The surface we looked at belonged to Immunity protein 10 from Pseudomonas: a stretch of strands bearing hydrophobic side chains, bordered by loops rich in acidic residues. A 69-residue minibinder covered it with two helices.

Our target: MQLTSALIFANPADDEEDNLATLGSNSTKGELFIMSRYPDENEIDLLLDEEGDTLRDIKVTLGATRLLIETAPGATDLFGGDDVLEISLENALGDLDEVEQALKVILKDIGTFVSER

Our starting binder: SEEKQAILKKLYKLERIANLFRRNVAESENEEEKEMFKKFLAGLKVYASMLFAMLGDDEPAELKRRILN

Computed backbone of the complex, before any changes:
Amino acid sequence: MQLTSALIFANPADDEEDNLATLGSNSTKGELFIMSRYPDENEIDLLLDEEGDTLRDIKVTLGATRLLIETAPGATDLFGGDDVLEISLENALGDLDEVEQALKVILKDIGTFVSER
Amino acid sequence: SEEKQAILKKLYKLERIANLFRRNVAESENEEEKEMFKKFLAGLKVYASMLFAMLGDDEPAELKRRILN
């Protein structure tokens, strides 16, 4: 599945909400993607539009122009039958340093973060 | 049930994400950025409404008001 982000945001630790780590993307077509985790939990919550799932052991790659989310085969139905969600960041409004910090928190101990930046 | 407890756990997390979005709407100085967070909040409310519907008669009215308001 492929999306083109218009805005990407992140909060590595929301001290008003018990240090919830959040990453979100709104696409140029209005598609909503949210990834969130409490750092002391062992699962990551995903939302894509009207559907959600709770996963672990995902791999996320952050590059200068894309965000890549990879799951084990059949781990989720969120990506339209694919095991990969690619989000283009080429024209996105957002702070990629904050995105990187949030992903490190979200994936710590339960997933894989790769930076291509 | 275990299923309804999992749904409730998701709803409580969605409330915290909604609070993050509301804070960004209130505090952003950029009107385009405000509109984007309003869209995020609207989409989150749609998902939360579906989850409340799955709870049926067990939906917590106060939590529903806090999220969907």

Every structure and every effect on binding here was computed rather than measured. Each variant was made from, and compared with, the best binder so far, which I'll call the template.

## Variant 1: F21Y

The F21Y form of the binder was predicted to grip the target less tightly. On helix 1, the phenylalanine had rested against target F9 and I34, and with tyrosine no reliable bound structure emerged. Perhaps that greasy spot offered the hydroxyl no partner.

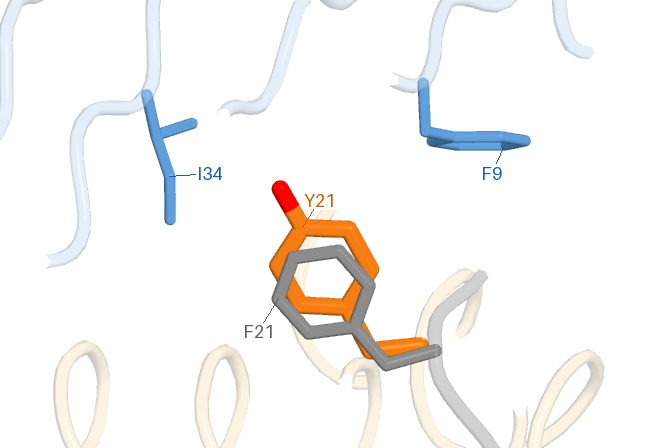
F21Y beside target F9 and I34, with the old side chain gray, the new one orange and target residues blue. In every panel, a dashed line is a polar contact in that particular model; a bond that most other predictions lack is treated as absent in the text.

## Variant 2: R16H

For R16H, the computed verdict was neutral. The helix 1 arginine had leaned on target E17, while histidine touched and hydrogen-bonded to both target E17 and Y38. Extra contacts brought no clear benefit, so the template kept arginine.

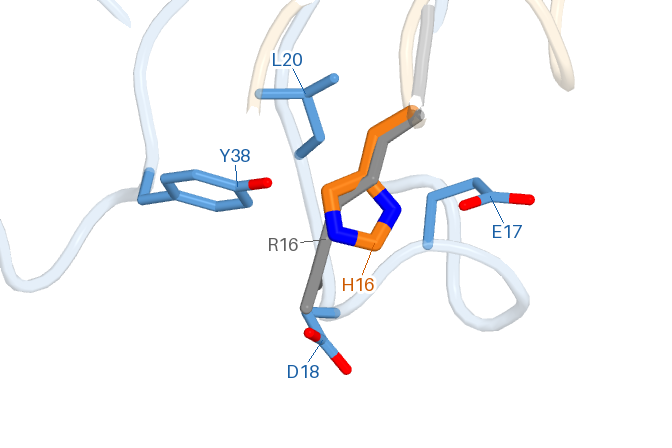
R16H with target E17, D18, L20 and Y38.

## Variant 3: G43W

G43W was flagged for a predicted loss of affinity. This helix 2 glycine had only grazed target L32, and the tryptophan variant could not be placed with confidence. There may have been too little room for so large a ring system.

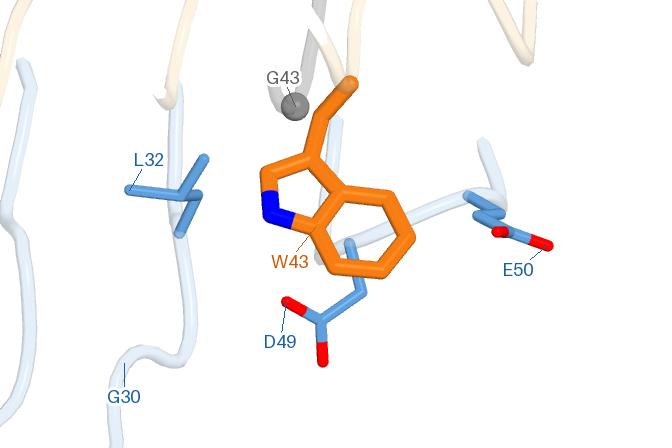
G43W near target G30, L32, D49 and E50.

## Variant 4: F37Y

The F37Y form was expected to hold the target about as tightly, and was set aside. Either ring, projecting from helix 2, lay against target F9, so the hydroxyl seemed to be tolerated here.

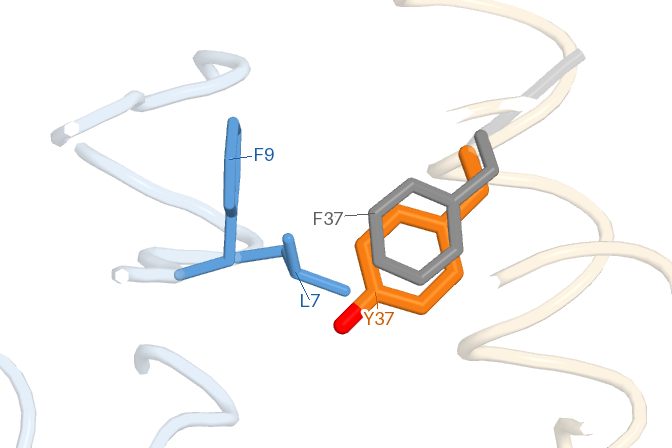
F37Y beside target L7 and F9.

## Variant 5: I17V

The modelled verdict on I17V was neutral. Shortening this helix 1 side chain exchanged contact with target I34 for target L20, plausibly an even hydrophobic trade. Isoleucine stayed.

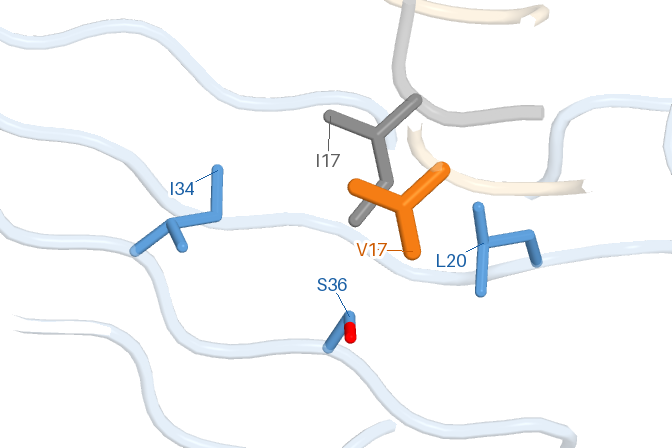
I17V with target L20, I34 and S36.

## Variant 6: K13R

K13R was flagged for a large predicted gain in affinity. On helix 1, lysine had lain against target Y38 and D45, forming salt bridges with target E41 and D45. Arginine kept all but the D45 bridge and added hydrogen bonds to target S36, including its backbone, while binder K10 picked up a bridge to target D45.

Arginine's broad guanidinium group can donate hydrogen bonds in several directions, which probably suited this polar, acidic patch. K13R entered the template.

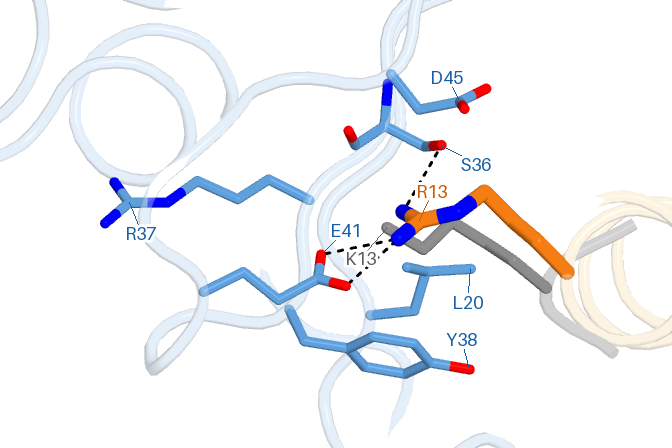
K13R among target S36, Y38, E41 and D45.

## Variant 7: E32D

With E32D, the binder's predicted grip was about the same. The helix 2 glutamate had touched target L93, whereas the shorter aspartate made no lasting contact, suggesting that this touch mattered little. The template was unchanged.

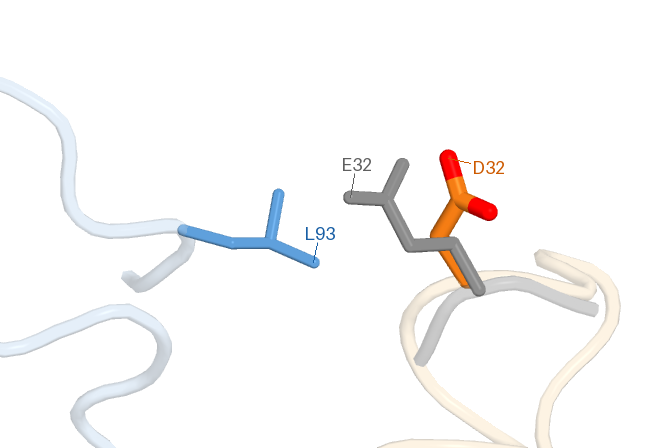
E32D near target L93.

## Variant 8: R13P

For R13P, the computed verdict was a large loss. Proline still met target Y38, but arginine's hydrogen bonds and salt bridge vanished, as did the bridge from binder K10 to target D45. Lacking a backbone amide hydrogen, proline may also have disturbed helix 1.

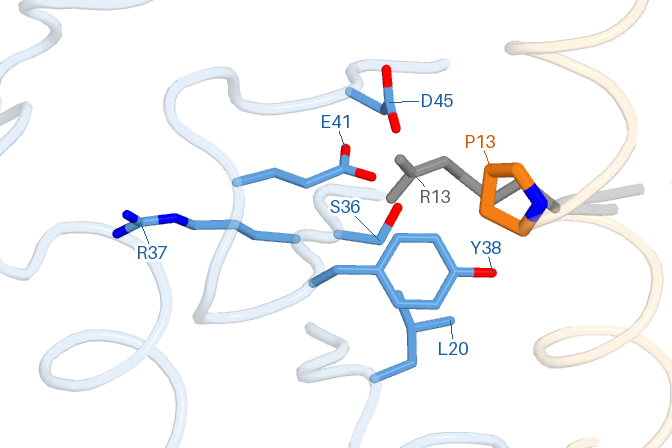
R13P among target S36, Y38, E41 and D45.

## Variant 9: E32Y and F37H

Together, E32Y and F37H drew a flag for lower predicted affinity. Tyrosine preserved the contact with target L93. Histidine reached only target F9, where the template's phenylalanine had also met target L7. Poorer hydrophobic cover was a plausible cause, though neither mutation was tried alone.

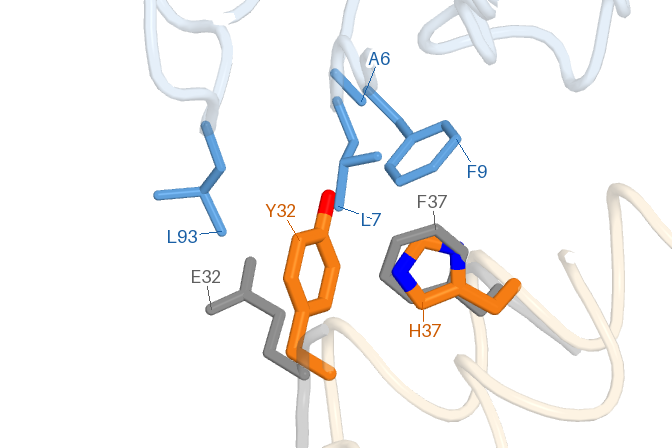
E32Y and F37H with target A6, L7, F9 and L93.

## Variant 10: F40H

The F40H form was predicted to grip far less tightly. From helix 2, phenylalanine had spread across target L7, F9, G24, S25, N26 and L32. Histidine yielded no trustworthy model of the complex; its smaller, more polar ring presumably suited that broad patch poorly.

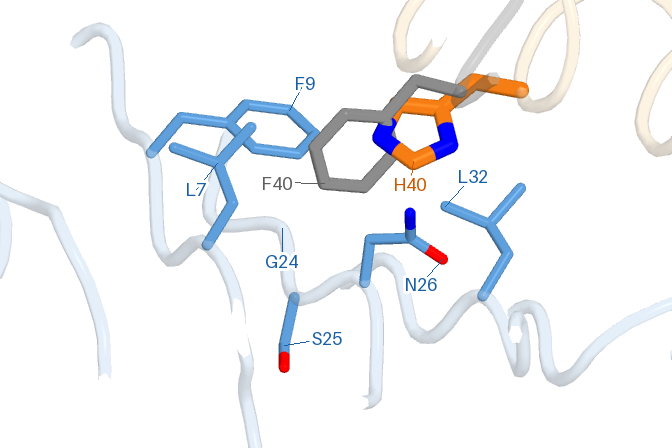
F40H over target L7, F9, G24, S25, N26 and L32.

## Variant 11: R13T and F40N

The modelled verdict on R13T with F40N was a large loss. Threonine merely brushed target S36, Y38 and D45, giving up arginine's polar network. Asparagine hydrogen-bonded to target N26 and touched target L32, but lost most of the ring's packing. Either mutation, or both, could have been responsible.

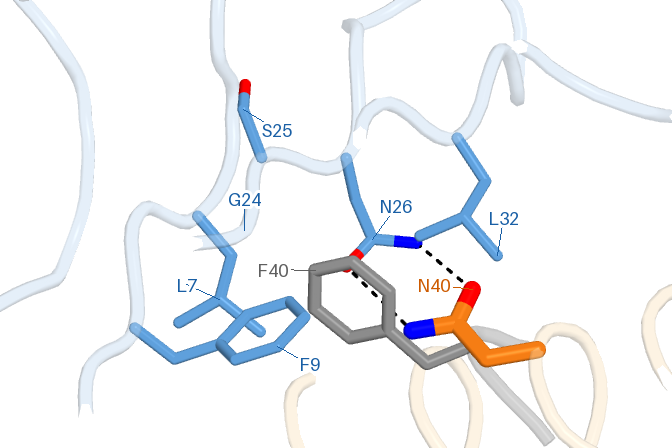
F40N over target L7, F9, G24, S25, N26 and L32.

## Variant 12: L44A

L44A was flagged for an expected drop in affinity. The helix 2 leucine had only skimmed target L32 and I34, and alanine skimmed just the former. Such light contacts hardly explained the result. Binder R13 also lost a hydrogen bond to target S36, so the effect may have been indirect.

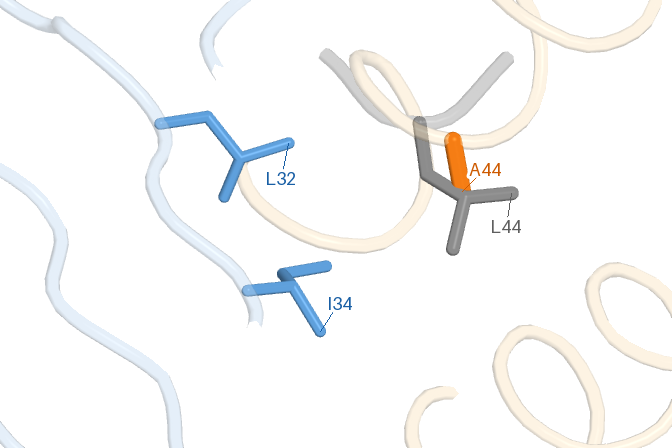
L44A near target L32 and I34.

## Variant 13: F37W

The F37W form was modelled as holding the target less tightly. Tryptophan stayed on target F9 but lost target L7, as histidine had. Since tyrosine had been tolerated on an earlier template, a six-membered ring perhaps fitted best.

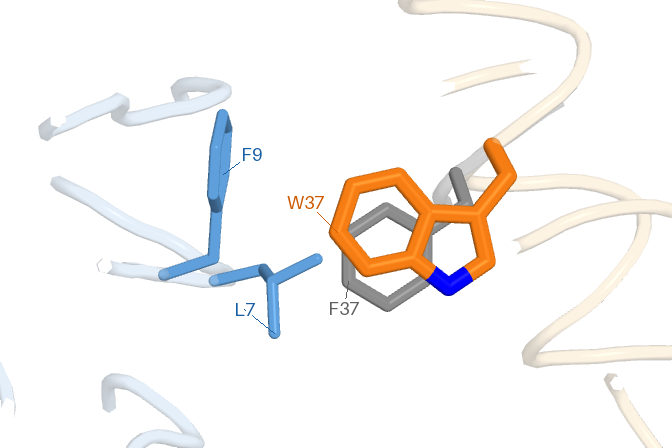
F37W beside target L7 and F9.

## Variant 14: M50H

For M50H, the predicted verdict was neutral. The helix 2 methionine had scarcely reached target E50, and histidine found no stable partner, so there was apparently little to lose. Methionine remained.

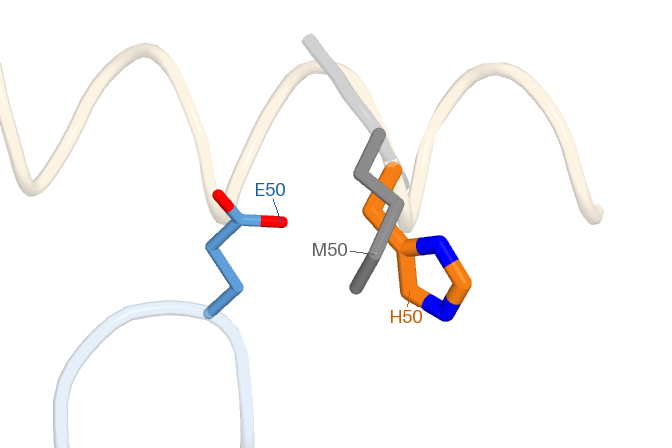
M50H near target E50.

## Variant 15: M36Q

M36Q raised a flag for a predicted affinity gain. On helix 2, methionine had rested on target A6 and L7. Glutamine kept the latter contact and hydrogen-bonded to target N26, while binder R13 gained a salt bridge to target D45. An amide able both to pack and to bond probably suited this partly polar site. M36Q joined K13R in the template.

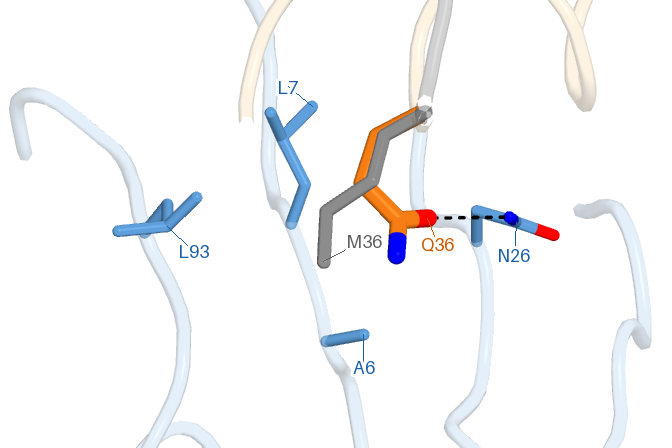
M36Q with target A6, L7, N26 and L93.

## Variant 16: L20I and F21V

The form carrying L20I and F21V was predicted to grip more tightly. On helix 1, position 20 shifted from target F9, N11 and T22 to the target's loop residues D14 and E17. Valine at 21 kept target F9 but released target I34, which binder F40 now reached.

The branched side chains may have let the helices settle differently, but the contacts gave no clear explanation, and neither mutation could be credited alone. Both entered the template.

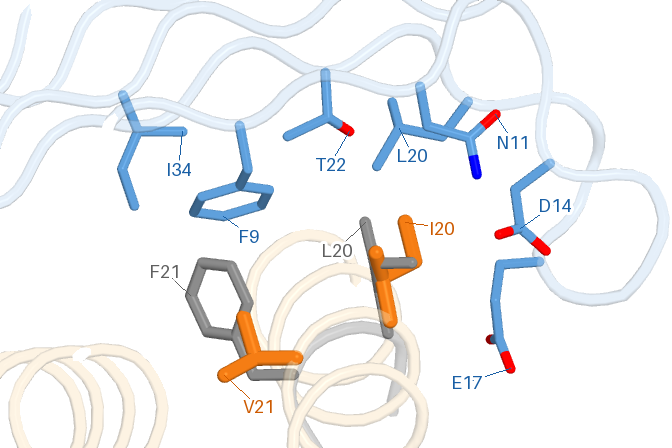
L20I and F21V among target F9, N11, D14, E17, T22 and I34.

## Variant 17: K10Y and G43E

The computed verdict on K10Y with G43E was neutral. On helix 1, tyrosine packed against and hydrogen-bonded to target D45, which lysine had only grazed. On helix 2, glutamate made fuller contact with target L32 than glycine had. But binder R13 lost its bridge to target D45, and binder Q36 its bond to target N26. Gains and losses may have cancelled, and neither mutation was kept.

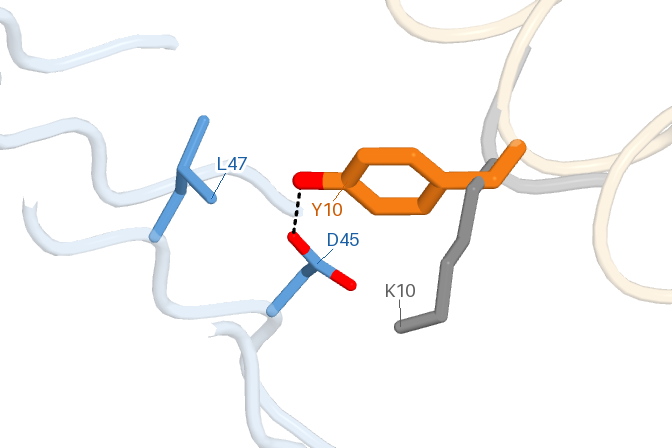
K10Y beside target D45 and L47.

## What the predictions favored

The best design was variant 16, carrying K13R, L20I, F21V and M36Q. Its interface was confidently modelled, and its predicted binding was far better than the starting binder's.

Its sequence: SEEKQAILKKLYRLERIANIVRRNVAESENEEEKEQFKKFLAGLKVYASMLFAMLGDDEPAELKRRILN

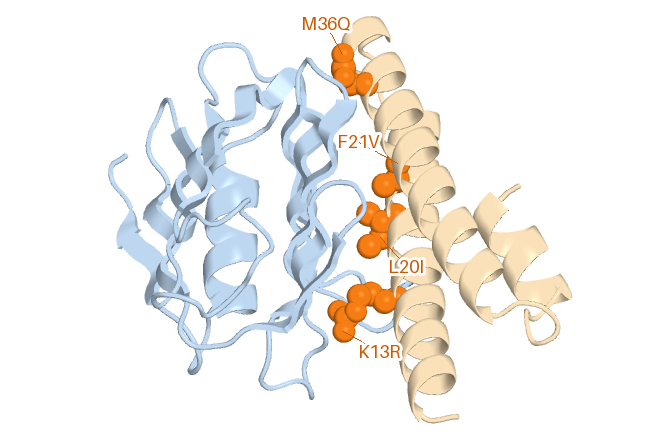
The final complex, with the target pale blue, the binder pale orange and side chains that differ from the start as orange spheres.

So what did this target want? Above all, the predictions favored two anchors on the binder: arginine at 13, engaging target S36, Y38, E41 and D45, and phenylalanine at 40, lying across the strands. Around them, they favored glutamine at 36 within reach of target N26, phenylalanine or tyrosine at 37, leucine over alanine at 44, and isoleucine at 20 paired with valine at 21. Binder positions 16, 17, 32 and 50 each tolerated a substitution, as did 10 and 43 together.

They argued against proline at 13, smaller polar residues at 40, tyrosine at 21, and tryptophan at 37 or 43. Overall, they favored well-fitted hydrophobic side chains over the target's greasy patches, with hydrogen-bond donors facing its polar and acidic groups.